# Mutating a nanobody against a prevent-host-death family protein

The target was a bacterial prevent-host-death family protein: MFEANCLEEQPADIVARVMEEQSPCFVTAREGVRGVLVPLDEVYTEVLETHPRVINALMKDLVRPGKDMAMYCVQVSMTDEQDAIRFTDEEGEPVLALVGAMRFLRWLEEENDEDSEEP

The starting nanobody, numbered sequentially along its chain, was: EVQLVESGGGLVQAGGSLRLFCAASGFDVGSDHMAWLRQAPGKRREWVALIKKSGRIIYAKSVKDRFTISRDNAKNTVSLQMNSLKPEDTAIYFCAKVTLLNIRHPDSWGQGTQVTVSS

Co-folded model of the target and the binder:
């Protein structure tokens, strides 16, 4: 399970690692604010589809130096994590999403079912 | 003591069919998510098909409608039926016990079985 911190790493480097590994990454933007970057494939598109609202954004804005990744993490953490953000590349292809960490963990538990059986 | 042993690979002409088998021991295949992955020479390993604990099935876009994953809990096996094979399906195919966090980097997989599709 990959973890990253926007305060310690450049957004471009975080995204490059997610795209290379094709695995979810938990991103901490600041104390108490976490999102999960998920690469969009047929499996992780399912978690995106559990959200009532999906906001479209651009990969170029996500990877830009500065506070944009942290602001996106705040957005997906608010309002009971009902918002997810779908990022498209310069050709308009959806390649990445950001979702709230608690909703993602709940999705994992529901799909794995194993934690509901453990004492 | 978890073991996964793949079989059924071979040489087949384009358009042909092949059925792969995975024998599992040390755990119940119905208690975990199971996947088939493949790795072609010079390429990164990719997931191909996933069967969740619940029985829900997801295919990679490149094999959807051509491949069918199935599970036999009584025999503790997972199978992959591959139809309409193309030269680009040539790869070593691996059976894996996965979680939704580690599909591409599973903790347990077999040694693989070679599938070669000739033109």

All structures and binding effects described here were computed, not measured.

## The binding loops and target Glu46 and Glu111

With His33→Leu, Arg56→Asn and His105→Trp included, the binder was predicted to fall far below the starting design, which served as the first baseline. The binder's His33 (CDR1) had hydrogen-bonded to target Asn112 and the Glu111 backbone, Arg56 (CDR2) had formed a salt bridge with target Glu46, and His105 (CDR3) had hydrogen-bonded to target Glu21. The variant could not be placed reliably on the target, perhaps because polar contacts were disturbed in all three loops at once.

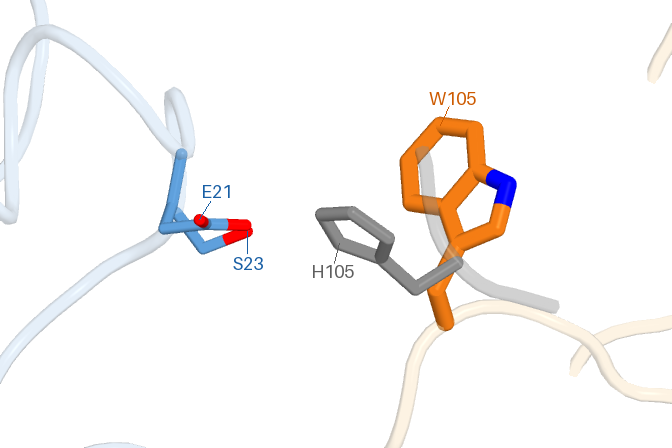
His105→Trp laid onto the earlier design's pose, with the old side chain gray, the new one orange, and target Glu21 and Ser23 blue. The close-ups each come from a single predicted structure, whose polar contacts are dashed; the text follows the consensus of the predictions, so the two can differ.

Following Lys53→Arg, Arg56→Glu and Leu100→Asp, predicted binding was reduced. No dependable complex emerged, so only the old contacts offered clues. Lys53, which had contacted target Asn112, was replaced conservatively. The other mutations put acids where Arg56 had paired with target Glu46 and where Leu100 had rested against target Trp107 and Glu111, making charge repulsion a plausible cause.

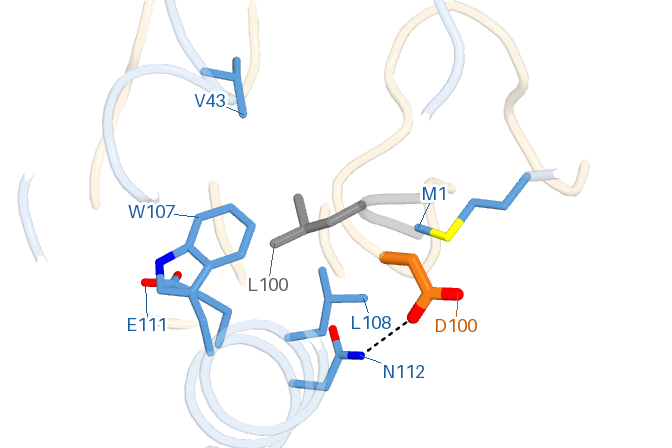
Leu100→Asp, with target Trp107, Leu108 and Glu111.

Modelled binding after Lys52→Gln, Leu100→Arg and Leu101→Tyr was much worse than the baseline's, and the bound arrangement was uncertain. Neutral glutamine could not reproduce the salt bridges from Lys52 to target Glu46 and Glu111. In CDR3, larger and more polar side chains replaced both leucines, including Leu101, which had lain against target Pro24, Phe104 and Leu108. Any of these changes could have contributed.

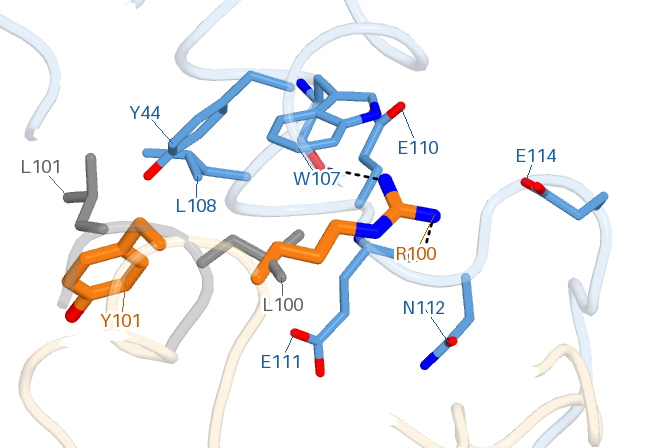
Leu100→Arg and Leu101→Tyr, with target Tyr44, Trp107, Leu108 and Glu111.

Lys52→Asn, Lys53→Gln and Ile58→Tyr were evaluated together, and the prediction was strongly unfavorable. CDR2 lost two positive charges near an acidic surface, while a bulky ring replaced the isoleucine that had fitted against target Glu42, Val43 and Glu46. Without a trustworthy model of the complex, lost attraction and crowding both remained possibilities.

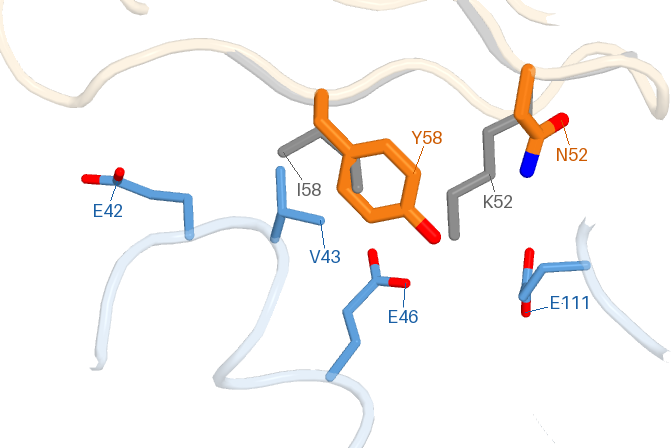
Ile58→Tyr and Lys52→Asn laid onto the earlier design's pose, with target Glu42, Val43, Glu46 and Glu111.

## CDR1 and the stretch of CDR3 beside target Gln22

For this binder, Asp32→His, Asn102→Lys and Arg104→Asn were predicted to help binding greatly, and the variant became the baseline. Arg104 had leaned against target Gln22, whereas the shorter Asn104 hydrogen-bonded to that residue's backbone, a job well suited to an amide. Lys102 only grazed target Ser23 and Tyr44, where Asn102 had made no lasting contact, and position 32 had no steady partner before or after.

Elsewhere, the binder's His33 exchanged its hydrogen bond to target Asn112 for one to Asp113, and its Leu100 gained packing and a backbone hydrogen bond with the same aspartate. The added hydrogen bonds may explain the gain, but no single mutation could be credited.

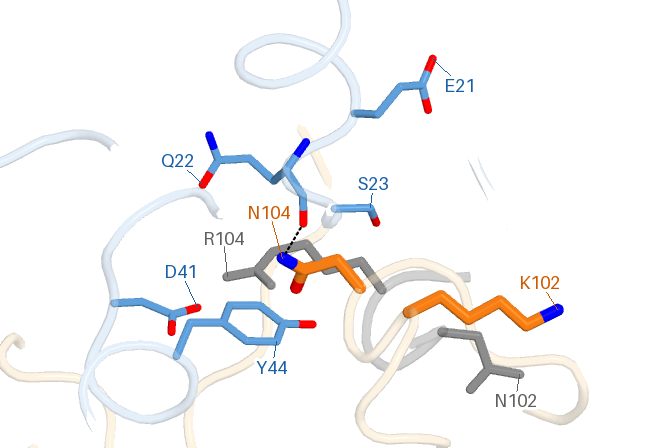
Arg104→Asn and Asn102→Lys, with target Gln22, Ser23 and Tyr44.

With Gly26→Leu included, the binder was expected to track the baseline closely. Neither residue at this CDR1 position made a lasting contact with the target, so the added hydrophobic surface presumably had nothing to bury against. Glycine was kept.

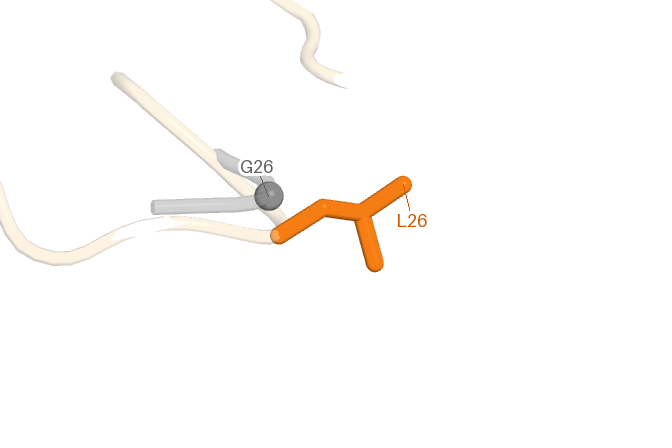
Gly26→Leu, with no target residue close enough to be drawn.

## The polar and packing contacts of CDR2 and CDR3

Following Lys53→Pro, Arg56→Lys and Ile57→Thr, computed binding was sharply reduced. Lys53 had rested on target Asn112, but proline merely brushed target Glu111, Glu114 and Ser116. Lys56 kept the positive charge yet lost the salt bridge to target Glu46, suggesting that arginine's reach or geometry mattered. Position 57 had no steady partner in either form. The binder's His33 and Leu100 also lost their hydrogen bonds to target Asp113, as did its Lys61 to target Glu42.

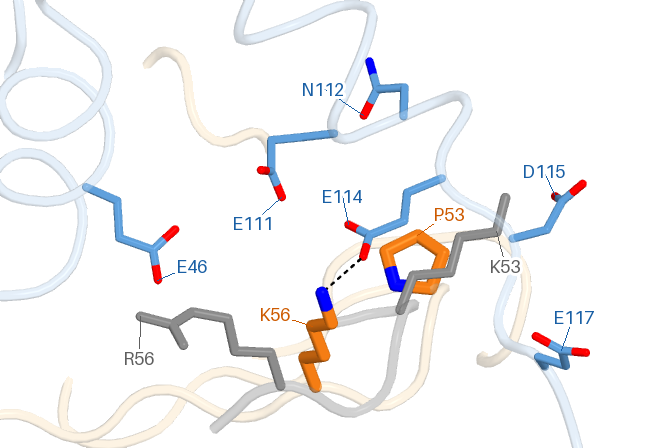
Lys53→Pro and Arg56→Lys, with target Glu46, Glu111, Asn112 and Glu114.

Predicted binding after Ile57→Thr, Lys102→Ala and His105→Asn was far worse than the baseline's. His105 had lain against target Glu21 and hydrogen-bonded to both its side chain and its backbone, and the smaller asparagine kept none of this. Contacts at positions 57 and 102 were unchanged, making His105→Asn the likeliest cause, though it was not isolated. Among other shifts, the framework's Trp47 lost packing with target Asp41, and Lys61 lost its bond to target Glu42.

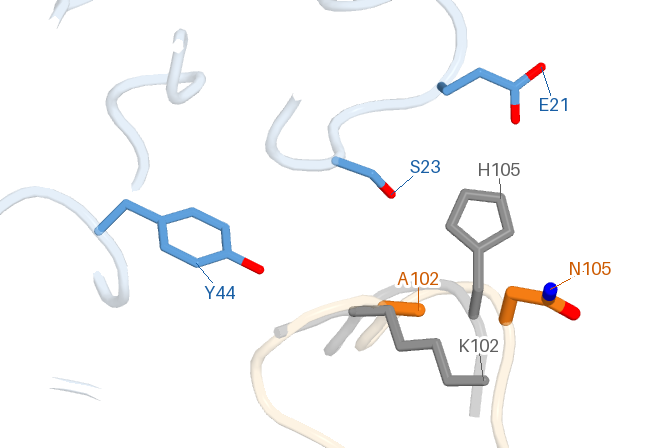
His105→Asn and Lys102→Ala, with target Glu21, Ser23 and Tyr44.

Arg56→Tyr, Leu100→Asp and Asn104→Val were assessed together, and the computed verdict was strongly unfavorable. No reliable placement was found. The mutations removed a charged partner of target Glu46, put an acid where leucine had met target Trp107, Glu111 and Asp113, and took away the amide that had bonded to target Gln22.

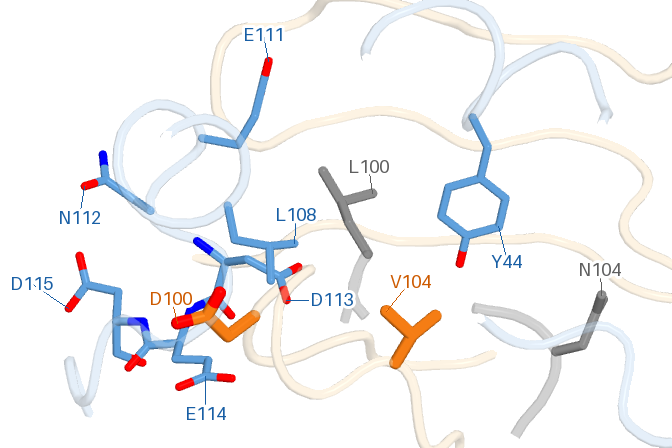
Leu100→Asp and Asn104→Val laid onto the earlier design's pose, with target Tyr44, Glu111 and Asp113.

On its own, Lys52→His was predicted to hinder binding severely, leaving no well-defined complex. Lysine had bridged target Glu46 and Glu111. Histidine, shorter and mostly uncharged at neutral pH, probably could not do the same. This result suggested that losing Lys52 had also contributed to the earlier declines with glutamine and asparagine.

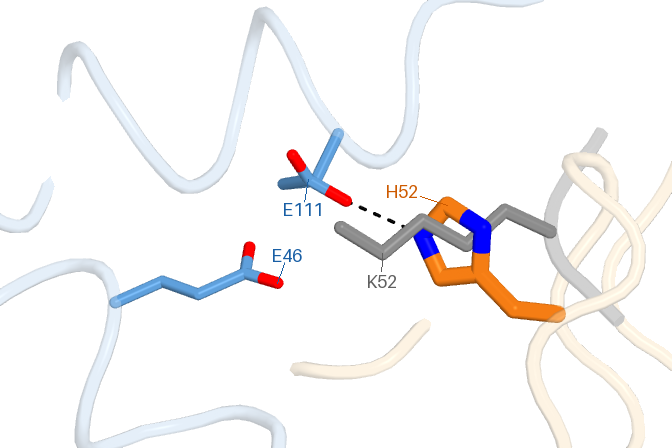
Lys52→His, with target Glu46 and Glu111.

With Lys53→Pro alone, the binder was expected to underperform the baseline. Packing against target Asn112 gave way to a faint contact with Glu111, and the binder's His33 lost its bond to target Asp113. Proline's constrained backbone may have distorted the loop. The decline was smaller than when Arg56→Lys and Ile57→Thr accompanied it, implying an additional cost from one or both of those.

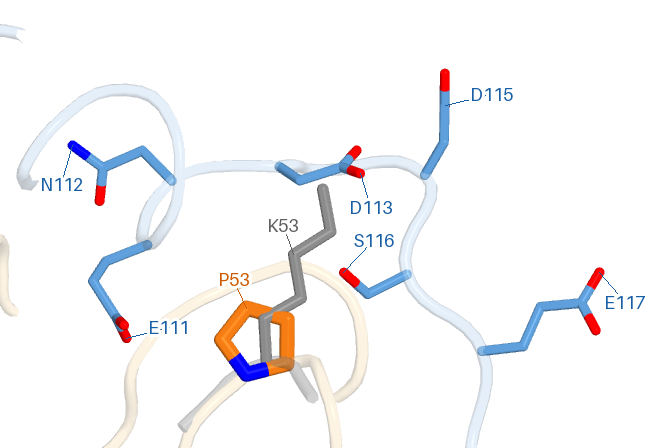
Lys53→Pro, with target Glu111, Asn112 and Asp113.

Following Tyr59→Phe, Leu100→Pro and Asn104→Val, modelled binding dropped steeply, and the binder's position was unresolved. Tyr59 had only skimmed target Glu42, so the CDR3 mutations seemed more suspect. The Leu100 backbone had hydrogen-bonded to target Tyr44 and Asp113, an arrangement that proline, lacking an amide hydrogen, could disrupt. Valine again offered no side-chain bond to target Gln22.

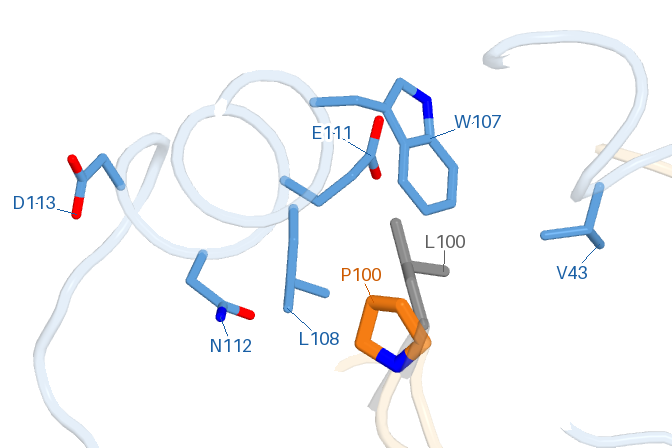
Leu100→Pro, with target Trp107, Glu111 and Asp113.

Binding after Lys52→His, Lys102→Asp and Asn104→Tyr was computed to be far worse than the baseline's, with no credible bound structure. Lys52→His had already produced a large loss by itself. Little could therefore be learned about reversing the charge at position 102 or placing a large ring beside target Gln22.

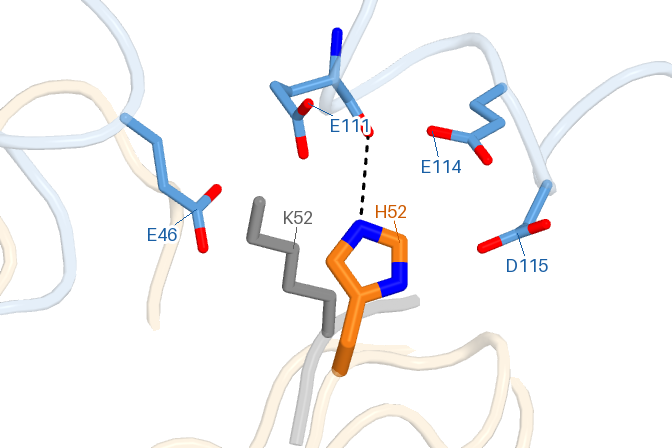
Lys52→His, with target Glu46, Glu111, Glu114 and Asp115.

Lys53→Asn was evaluated alone, and the prediction was neutral, so lysine stayed. Asparagine replaced packing against target Asn112 with hydrogen bonds to the backbones of target Glu111 and Asn112. Positive charge thus appeared dispensable here, and proline's penalty more likely arose from its shape or its inability to donate hydrogen bonds.

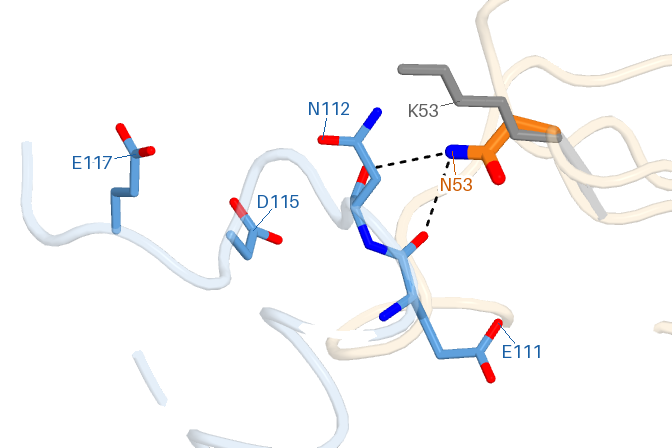
Lys53→Asn, with target Glu111 and Asn112.

## CDR3 near target Leu108 and Tyr44

For this binder, Leu101→Arg was predicted to help binding, and it was carried into the baseline. Leucine had contacted target Met1, Phe104 and Leu108, and arginine, with its long aliphatic stem, retained Met1 and Leu108. The binder's Ile103 gained a backbone hydrogen bond to target Tyr44, while its Arg44 lost one to the backbone of target Glu20. Attraction to the target's nearby acidic tail may have contributed, but Arg101 showed no salt bridge, and the contacts did not fully explain the gain.

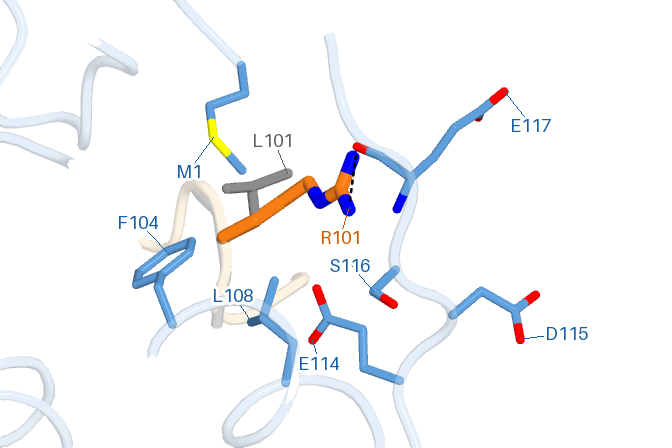
Leu101→Arg, with target Met1, Phe104, Leu108, Glu114 and Asp115.

With Lys52→Tyr, Tyr59→Arg and Ile103→Tyr included, the binder was predicted to fall far short of the new baseline. Tyr52 contacted target Glu111 but offered Glu46 only a hydrogen bond in place of a salt bridge. Position 59 remained marginal. Tyr103 kept packing against target Tyr44, added Asp41 and Val43, and bonded to Asp41, while the backbone bond to Tyr44 passed to the binder's Arg101. The binder's His105 also lost a hydrogen bond to target Glu21. The extra contacts apparently could not offset the losses, consistent with every other replacement of Lys52.

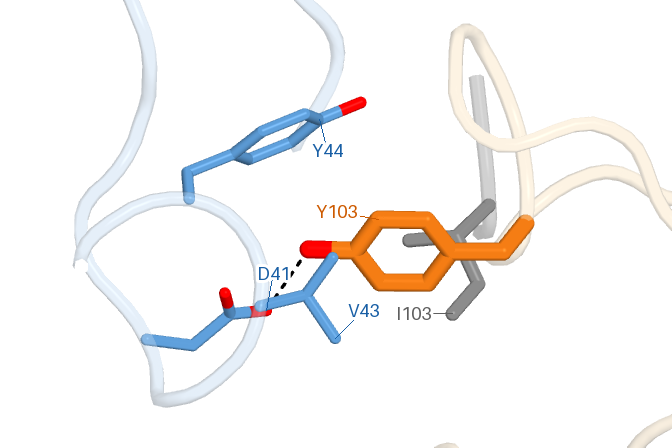
Ile103→Tyr, with target Asp41, Val43 and Tyr44.

## The whole interface

The best design carried Asp32→His, Leu101→Arg, Asn102→Lys and Arg104→Asn. Its complex was modelled with confidence, and its predicted binding was far better than the starting design's.

Its sequence was: EVQLVESGGGLVQAGGSLRLFCAASGFDVGSHHMAWLRQAPGKRREWVALIKKSGRIIYAKSVKDRFTISRDNAKNTVSLQMNSLKPEDTAIYFCAKVTLRKINHPDSWGQGTQVTVSS

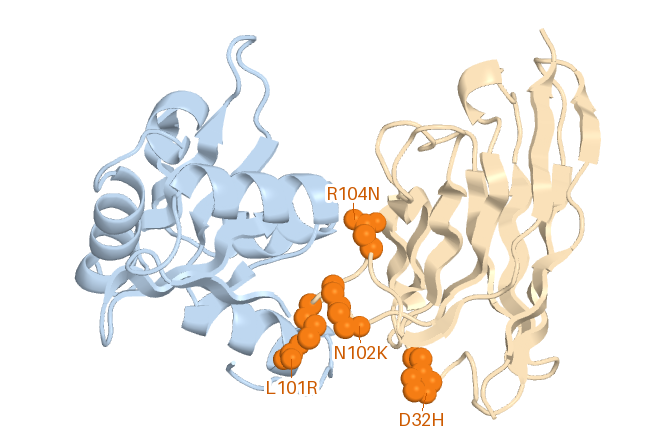
The final complex, with the target pale blue, the binder pale orange, and side chains that differ from the start as orange spheres.

The predictions favored long, positive side chains at binder positions 52 and 56, with lysine and arginine respectively pairing with target Glu46. The evidence was firmest for Lys52. Nearby, the binder's aromatic Trp47, aliphatic Ile58 and Lys61 backbone held target Asp41 to Val43, although none was tested alone.

In CDR3, they favored hydrophobic Leu100 against target Trp107, arginine at 101 against target Met1 and Leu108, and backbone bonds from positions 100 and 103 to target Tyr44. Polar Asn104 and His105 supplied hydrogen bonds to target Gln22 and Glu21 respectively.

The predictions argued against replacing Lys52 or placing proline at 53, though asparagine was tolerated at 53. Less directly, because the mutations came in groups, they also disfavored acids at 56 or 100, proline at 100, and giving up the hydrogen bonds at 104 and 105.